# Editing an antibody Fv against a GGDEF domain-containing protein

The target was a GGDEF domain-containing protein from Oscillospiraceae, possibly a single domain of the full protein.

Target sequence: MKSWLHEKAQNAAPDDTAMVLRTDMGGLKAINDTFGHAEGDYGIRTVSNVVQSITSNDEICVRTGGDEFCLIGIGKYADDEPQRRTERFLKTLEAVGRSPDKPYEITASIGWASAPYSENVVSELLKTADERMYENKLMRKKNRI

Starting antibody Fv: VH: QVQLQESGPGLVKPSETLSLTCTVSGFSVKYQEWHWVRQAPGKGLEWLGVIMYEGLTSYNTPFTSRLTISVDTSKNQFSLKLSSVTAADTAVYYCARVYNSYIDHWGQGTLVTVSS VL: EIVLTQSPDFQSVTPKEKVTITCRASQSVSYNLHWYQQKPDQSPKLLIKHISTLQSGIPSRFSGSGSGTDFTLTINSLEAEDAATYYCQQGRRMPLTFGQGTKLEIK

In silico complex, binder last:
């Protein structure tokens, strides 16, 4: 991540946009405790694969914790690109996370942020996306839909 | 062209439920952040709450016991219900879309008066 | 809750003058600070997003600056049509909050 950010910062255009999406897997401890760590690892890989499926070649996908993932991009993005990526993530995870072969559902919380590229903006986007992901997690706990 | 339009009764009796609907046109109601904001006469703007994708809601603290926000995807609408209203709930009510932390679309606003 | 305090509450100004409105946040809102214009009997309208980015269709006489907790909306060479109430808004954390507003009138 740090070397990728350094390289992109040296080559960023003044009118580039920075975009960050952050996710974490829901219910990992419960899956591990009930079904074992192999099933928890399967859940983590499933979320990782979905994040990678929405990551383009000139972007980076990073695992930032045991069950947390981050997508970072710097480039020319349409205004609605982060929203469209979030939509694809949610649809794809719903489709693959509800396997009839598993006694559990794989879910995730998500948050994103974007802003015009500037020095240090990615660190601020990472914090904002993390806060949005945490708010999403709290909302999911309160709203059992 | 995205448009938001509030509808509902302009007069509500004290202790009853204020009910408003926002009709969204030019854009799908799915996978967006739909917010309600109000403005009492001569006062500033007050955020009420949001409904997000998958039907997730969050409400401003003073309203958590009285406020319900919901979405109807088949009608491309989202709604507000505020129970047990008083004169303090008299305001212009706006539906809004928030994108990337800012409101990029506002409804035209509808005045709701709480009076006997 | 993040409190936004605007200054001044009210200002009467002559056309063509420069107007400055400030917004101070009780804690950092990073880049998530936005400005709206509201004319009488109208909905608010987005002027500036993310501190300094003008919304499409907004005249270039409007500009925004600041960082963290201290932010400024500037109107260079005020026009009569700019008479309105101006609000800042933070989107860093829910609940979303607004400044109390600044009413501009034309002399």
């Amino acid at each position: 991540m740090k070397s990728w950010l350094h390289e992109k910062a040296q080559n960023a255009a003044p009118d580039d946009t920075a975009m960050v999406l952050r996710t974490d897997m829901g219910g990992l401890k419960a899956i591990n405790d009930t079904f074992g760590h192999a099933e928890g690892d399967y859940g983590i890989r499933t979320v990782s694969n979905v994040v990678q499926s929405i990551t383009s070649n000139d972007e980076i996908c990073v695992r930032t914790g045991g069950d947390e993932f981050c997508l970072i991009g710097i480039g020319k993005y349409a205004d609605d690109e982060p929203q469209r990526r979030t939509e694809r993530f949610l649809k794809t995870l719903e489709a693959v996370g509800r396997s009839p072969d598993k006694p559990y559902e794989i879910t995730a919380s998500i948050g994103w942020a974007s802003a015009p590229y500037s020095e240090n903006v990615v660190s601020e986007l990472l914090k904002t996306a993390d806060e949005r992901m945490y708010e999403n997690k709290l909302m999911r706990k309160k709203n059992r839909i | 062209q995205v448009q938001l339009q509030e509808s509902g009764p302009g007069l509500v009796k004290p202790s009853e439920t204020l009910s408003l609907t926002c009709t969204v046109s030019g854009f799908s109601v799915k996978y967006q952040e739909w917010h309600w904001v109000r403005q009492a006469p001569g006062k500033g703007l007050e955020w009420l709450g949001v409904i997000m994708y998958e039907g997730l809601t969050s409400y401003n603290t003073p309203f958590t016991s009285r406020l319900t926000i919901s979405v109807d995807t088949s009608k491309n609408q989202f709604s507000l219900k505020l129970s047990s209203v008083t004169a303090a709930d008299t305001a212009v009510y706006y539906c809004a879309r928030v994108y990337n932390s800012y409101i990029d679309h506002w409804g035209q606003g509808t005045l709701v008066t709480v009076s006997s | 809750e993040i409190v936004l305090t605007q200054s001044p509450d009210f200002q009467s100004v002559t056309p063509k003058e420069k107007v400055t409105i400030t917004c101070r946040a009780s804690q950092s809102v990073s880049y998530n600070l936005h400005w709206y214009q509201q004319k009488p009997d109208q909905s608010p309208k987005l002027l500036i997003k993310h501190i300094s980015t003008l919304q499409s269709g907004i005249p270039s006489r409007f500009s925004g600056s600041g960082s963290g907790t201290d932010f400024t909306l500037t109107i260079n060479s005020l026009e009569a049509e700019d008479a309105a109430t101006y609000y800042c808004q933070q989107g860093r954390r829910m609940p979303l909050t607004f400044g109390q507003g600044t009413k501009l009138e034309i002399k």

The site comprised two helical stretches, roughly Glu81 to Glu94 and Glu124 to Asn143, strand residues between Ile110 and Pro116, and the loop residues Asp79 and Asp80. Binder residues are marked VH or VL, and unmarked residues belong to the target. Numbering runs sequentially along each chain and follows no antibody scheme.

All structures and binding outcomes here were predicted by a model, and none was measured. Each mutant carried one edit and was compared with the parent, the best design up to that point.

## CDR-H1 and CDR-H2 along the helices

The VH p.Tyr31Arg mutant was predicted to engage the target less strongly than the parent did. In CDR-H1, the tyrosine had lain against Glu87, Leu90 and Lys91, with its backbone hydrogen-bonded to Gln83. Arginine formed a salt bridge with Glu87 but gave up the other partners and came near the like charge of Arg84. VH Gln32 also left Gln83, and VH Tyr53 left Ile110. The new ion pair apparently could not repay these costs.

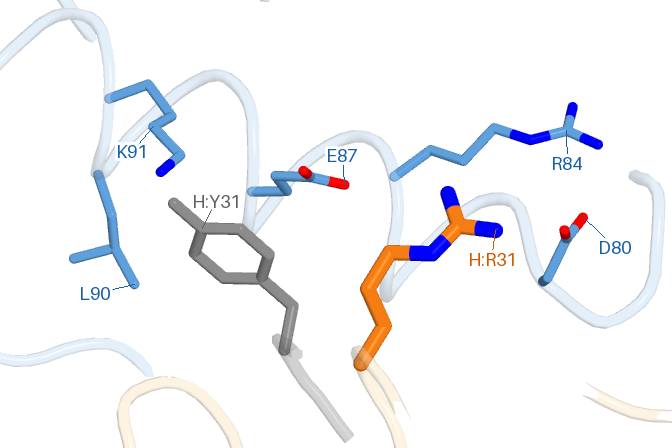
VH p.Tyr31Arg is shown with the old side chain in gray, the new one in orange, and target residues including Arg84, Glu87, Leu90 and Lys91 in blue. Dashes in these pictures mark polar contacts in a single prediction; the discussion ignores those that don't recur across predictions.

For VH p.Gln32Leu, the computed call was worse binding. Leucine rested against Gln83 as glutamine had, but VH Tyr31 lost Lys91 and VH Tyr99 lost Gln83. A branched, nonpolar side chain in this polar spot may have unsettled its neighbours.

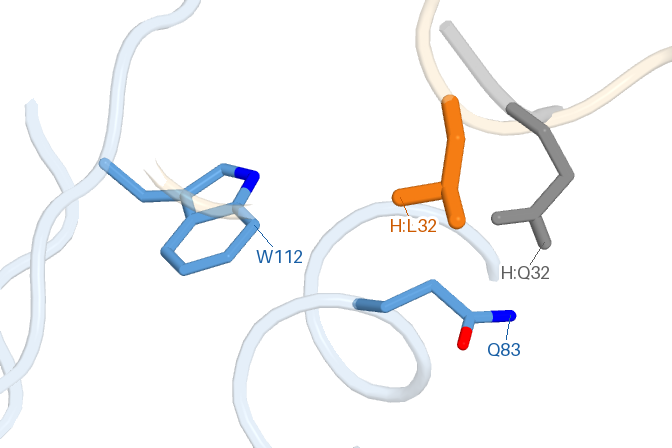
VH p.Gln32Leu is shown with target Gln83 and Trp112.

The modelled interaction between the target and the VH p.Met52Ser mutant suffered. This CDR-H2 methionine had made a hydrophobic contact with Met139, whereas the short, polar serine found no stable partner. VH Glu54 picked up Leu90 and Asn136, but VH Tyr53 lost Ile110 and VH Tyr31 lost Lys91, suggesting that methionine also helped position the loop.

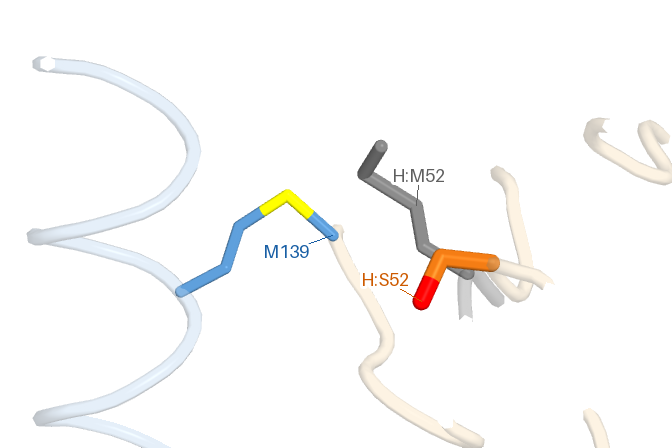
VH p.Met52Ser is shown with target Met139.

## CDR-H3 at the strand and CDR-L3 at the helix

With VH p.Asn100His, the predicted association seemed to deteriorate sharply. In CDR-H3, the asparagine had sat against Trp112 and hydrogen-bonded to both the backbone and the side chain of Ser114. The mutant could not be placed reliably on the target, so its contacts were unknown. The ring may have been too bulky to stand in for a small amide.

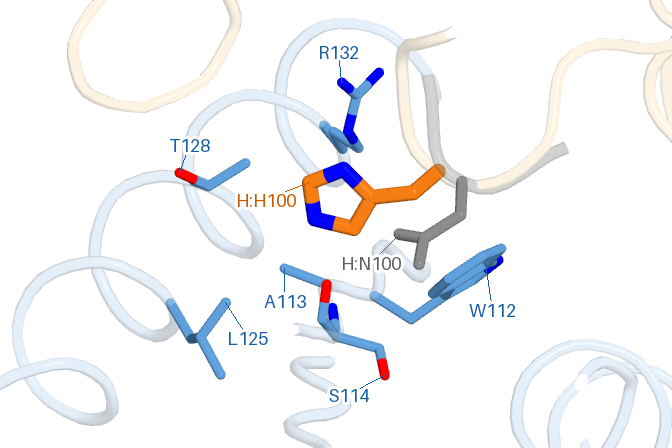
VH p.Asn100His is shown with target Trp112, Ser114 and Arg132 among the surrounding residues.

With VL p.Gly91Tyr present, the binder's grip was expected to stay about the same. This CDR-L3 glycine had only grazed Arg132, while tyrosine leaned on it and made a backbone hydrogen bond to it. However, VL Arg92 lost its salt bridge to Glu131, and gain and loss may have cancelled. The edit was not kept.

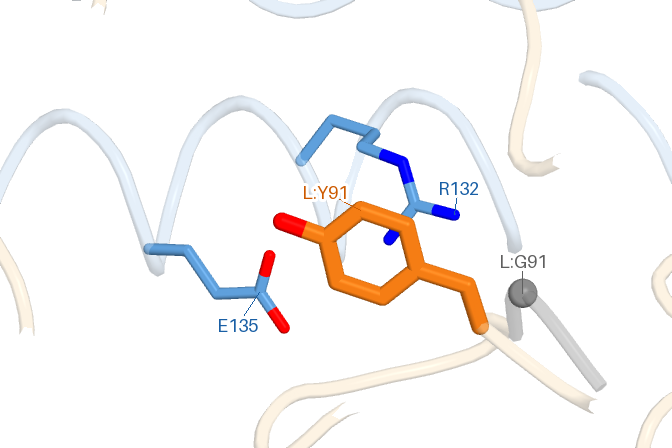
VL p.Gly91Tyr is shown with target Arg132 and Glu135.

When VL p.Arg93Glu was applied, predicted binding went down steeply. Arginine had formed a salt bridge with Glu131, and no trustworthy bound arrangement emerged for the mutant. A likely cause was repulsion, since the edit put a negative charge opposite Glu131 and near Glu135.

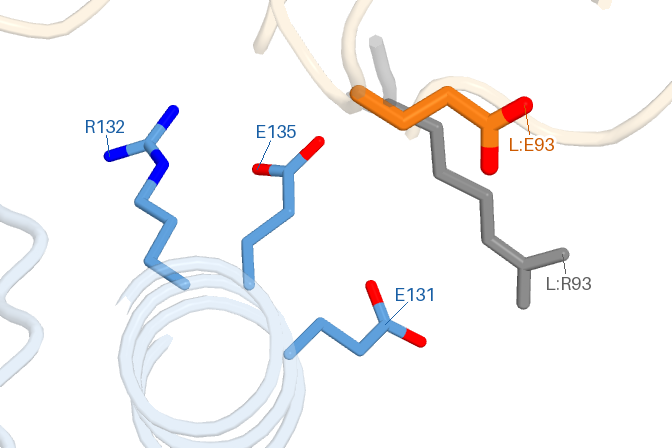
VL p.Arg93Glu is shown with target Glu131, Arg132 and Glu135.

The VL p.Pro95Gln mutant was predicted to engage the target more strongly than the parent did. Proline had made no lasting contact, and glutamine merely brushed Glu135, so the contacts did not explain the gain. Removing proline's backbone constraint may have helped CDR-L3 settle. This mutant became the parent.

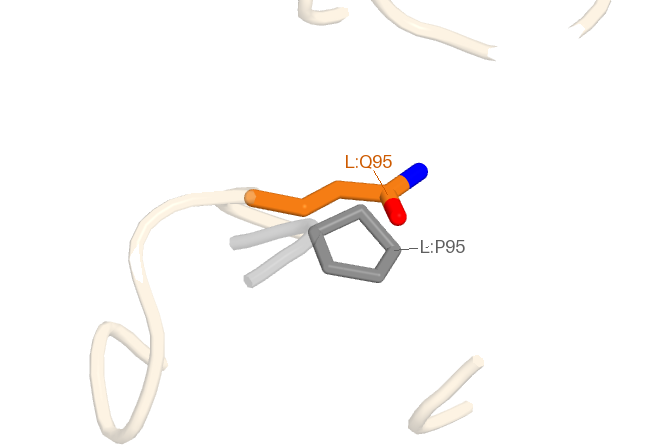
VL p.Pro95Gln is shown with no target residue near enough to draw.

## The strand and its flanking helices

For VH p.Tyr53Ser, the computed call was far worse binding. The CDR-H2 tyrosine had nestled against Leu90, Ile110 and Asn136, hydrogen-bonding to Asn136 and the Ile110 backbone. Serine managed only a glancing contact with Gln83. Although VH Glu54 reached Leu90, VH Tyr31 lost Leu90 and Lys91, and VH Tyr99 lost Gln83. The ring probably covered a hydrophobic patch and steadied the nearby loops.

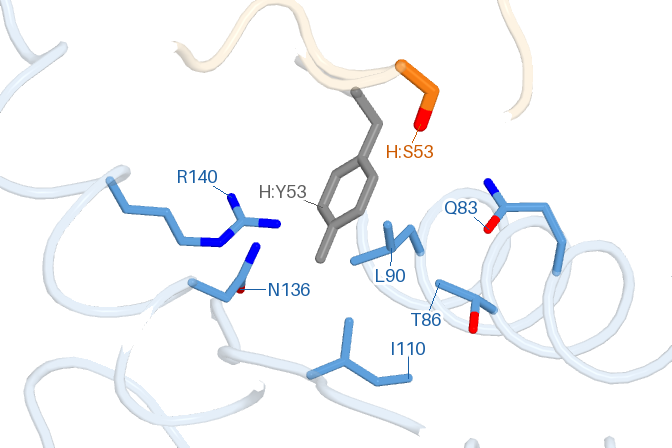
VH p.Tyr53Ser is shown with target residues including Gln83, Leu90, Ile110 and Asn136.

The modelled interaction with the VH p.Asn100Tyr mutant suffered badly. Tyrosine spread across Trp112, Ala113, Ser114 and Thr128 and made a backbone hydrogen bond to Arg132, but it lacked asparagine's bond to the Ser114 backbone. Contacts shifted elsewhere too: VH Glu33 paired with Arg132, VL His50 met Pro116, VL Tyr31 traded Leu125 for Val121, and VH Tyr53 lost Asn136. The new contacts probably reflected an interface pushed out of place by the large ring.

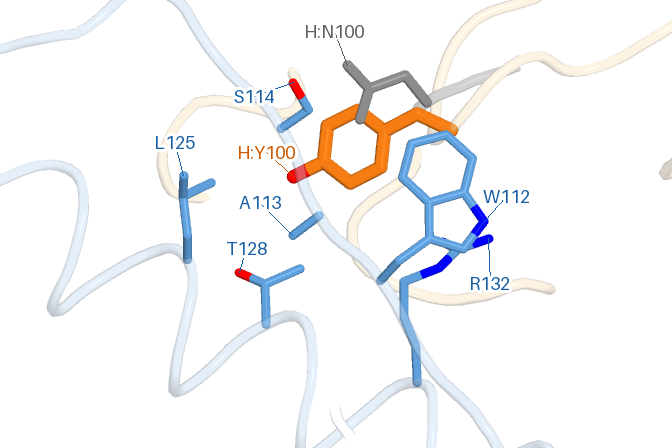
VH p.Asn100Tyr is shown with target residues including Trp112, Ala113, Ser114, Thr128 and Arg132.

With VL p.Tyr31Phe, the predicted association seemed to improve. This CDR-L1 tyrosine had touched Ala115 and Leu125, while phenylalanine lay along the helix at Glu124, Leu125 and Thr128. Across the interface, VH Tyr53 gained Thr86 and released Asn136. Without its hydroxyl, the ring may have better suited the nonpolar surface around Leu125. The edit joined VL p.Pro95Gln in the parent.

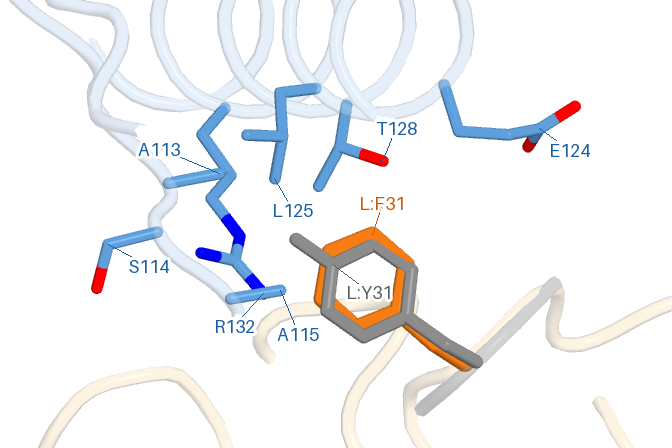
VL p.Tyr31Phe is shown with target residues including Ala115, Glu124, Leu125 and Thr128.

## The helical surfaces around Met139 and Leu90

With VH p.Met52Leu present, the binder's hold was expected to loosen. Leucine kept the contact with Met139, and VH Gln32 gained a hydrogen bond to Glu87, but VH Tyr53 came away from Thr86 and Ile110. Serine here had also cost the Ile110 contact, so methionine's long, unbranched shape seemed to matter beyond its hydrophobicity.

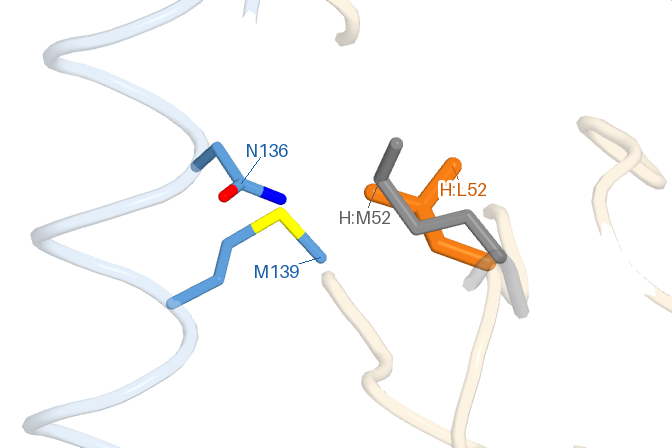
VH p.Met52Leu is shown with target Asn136 and Met139.

When VH p.Gly55Ser was applied, predicted binding stayed roughly flat. Both residues only skimmed Asn143 from CDR-H2. The salt bridge from VH Glu54 to Arg140 and the backbone hydrogen bond from VH Thr57 to Asn143 disappeared at no evident cost, suggesting that they contributed little. The parent kept its glycine.

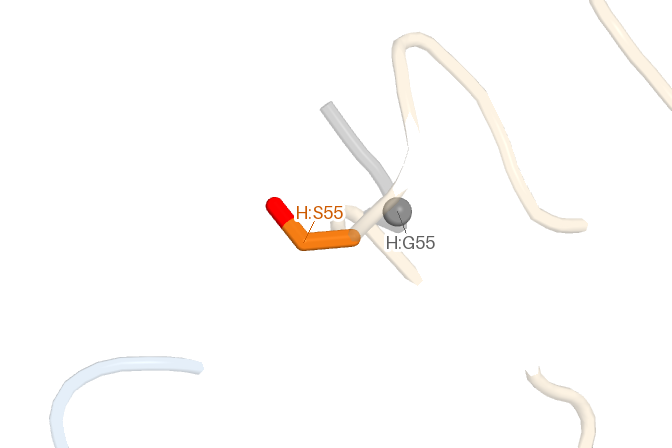
VH p.Gly55Ser is shown without target residues, as none lay close enough.

The VH p.Tyr31Thr mutant was predicted to engage the target far less strongly than the parent did. Threonine preserved the backbone hydrogen bond to Gln83 and the contact with Glu87 but fell short of Leu90 and Lys91, and VH Tyr99 lost Gln83. Arginine had also missed Leu90 and Lys91, which pointed to the ring's coverage of that surface as its main contribution.

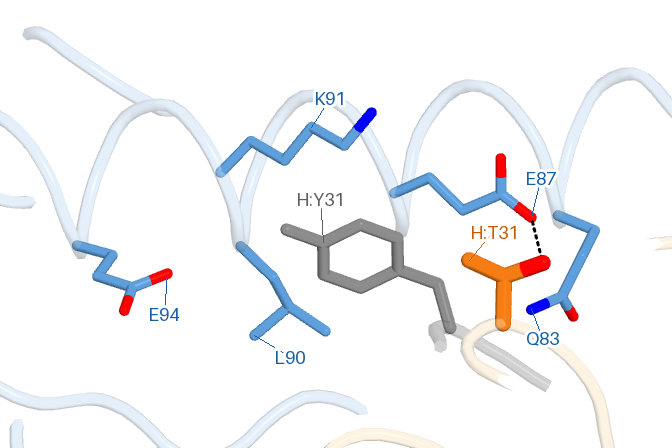
VH p.Tyr31Thr is shown with target residues including Gln83, Glu87, Leu90 and Lys91.

For VL p.Met94Ala, the computed call was worse binding. The backbone hydrogen bond from this CDR-L3 position to Glu135 survived, but alanine could not reach Met139, and VL Arg93 lost its salt bridge to Glu131. The longer side chain probably supplied both hydrophobic contact and support for the loop.

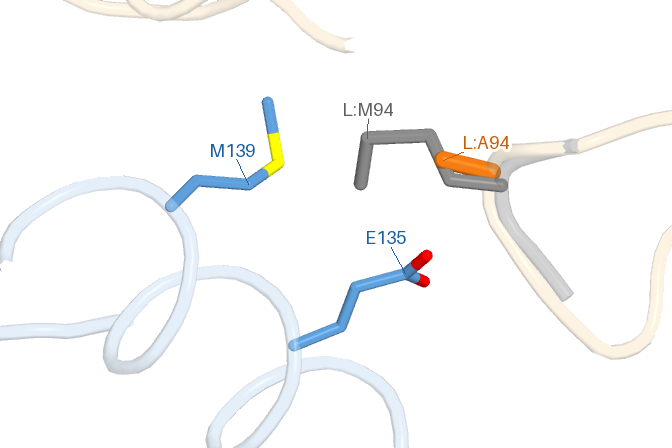
VL p.Met94Ala is shown with target Glu135 and Met139.

## CDR-H3 between Asp79 and Arg132

The modelled interaction with the VH p.Asn100Trp mutant suffered severely. In this parent, asparagine had touched Trp112 and hydrogen-bonded to Ser114 and Arg132. With tryptophan, the model settled on no dependable complex. As with histidine and tyrosine, a ring seemed a poor fit for a tight, polar position.

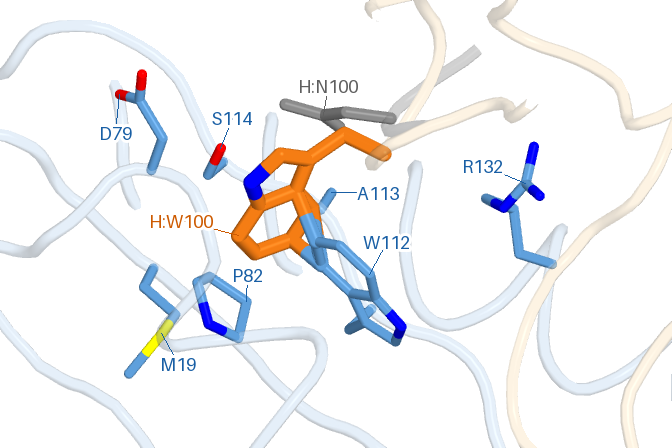
VH p.Asn100Trp is shown with target residues including Trp112, Ser114 and Arg132.

With VH p.Tyr99Phe, the predicted association seemed to hold. The hydrogen bond to the Asp79 backbone vanished, but the ring stayed against Asp79, Gln83 and Trp112 and also met Asp80, while VH Gln32 gained a hydrogen bond to Glu87. The hydroxyl appeared dispensable, or its loss was offset. The edit was not carried forward.

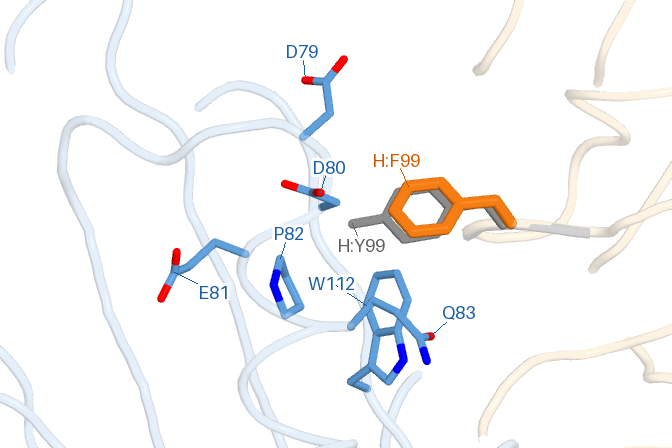
VH p.Tyr99Phe is shown with target residues including Asp79, Asp80, Gln83 and Trp112.

With VH p.Ser101Gly present, the binder's hold was expected to tighten. Neither residue made more than faint contact with Arg132, and the gains appeared on the other chain: VL Phe31 reached Ala115, and the VL Gly91 backbone hydrogen-bonded to Arg132. A smaller, more flexible residue may have let VL sit closer. The edit was kept.

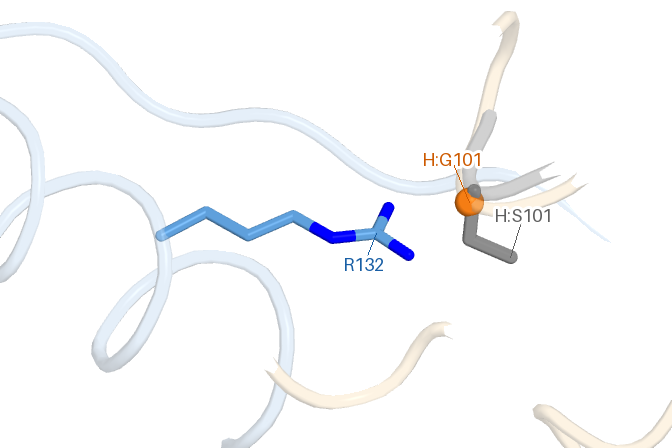
VH p.Ser101Gly is shown with target Arg132.

## The whole interface

The best design combined VL p.Pro95Gln, VL p.Tyr31Phe and VH p.Ser101Gly. It was predicted to bind far better than the starting Fv, and its interface was modelled with confidence.

Final sequence: VH: QVQLQESGPGLVKPSETLSLTCTVSGFSVKYQEWHWVRQAPGKGLEWLGVIMYEGLTSYNTPFTSRLTISVDTSKNQFSLKLSSVTAADTAVYYCARVYNGYIDHWGQGTLVTVSS VL: EIVLTQSPDFQSVTPKEKVTITCRASQSVSFNLHWYQQKPDQSPKLLIKHISTLQSGIPSRFSGSGSGTDFTLTINSLEAEDAATYYCQQGRRMQLTFGQGTKLEIK

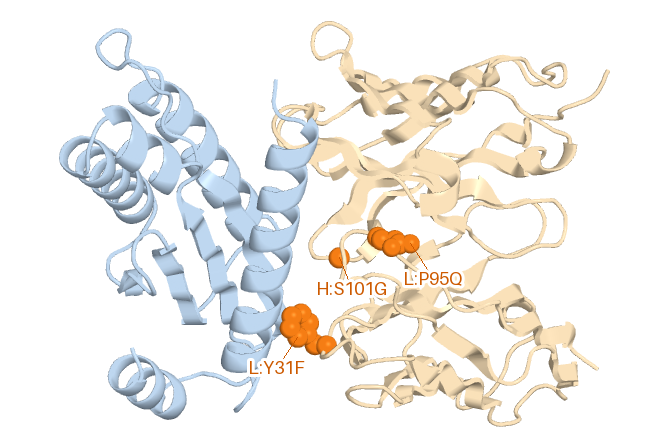
The final complex is shown with the target in pale blue, the binder in pale orange, and the side chains that differ from the start as orange spheres.

The predictions favored a binder anchored by tyrosines at VH 31 and VH 53, covering the surface around Leu90 and Ile110, and by a compact, hydrogen-bonding asparagine at VH 100, beside Trp112 and Ser114. They preferred methionines at VH 52 and VL 94 against Met139, glutamine over leucine at VH 32, and positive charge in CDR-L3 facing Glu131, where VL Arg92 held the salt bridge in the final model. Phenylalanine suited VL 31, and either tyrosine or phenylalanine served at VH 99. Glycine at VH 101 and glutamine at VL 95 were favored despite scarcely meeting the target.

The edits to avoid, by their predicted cost, were above all a ring at VH 100, an acidic residue at VL 93, and a small side chain in place of either anchoring tyrosine.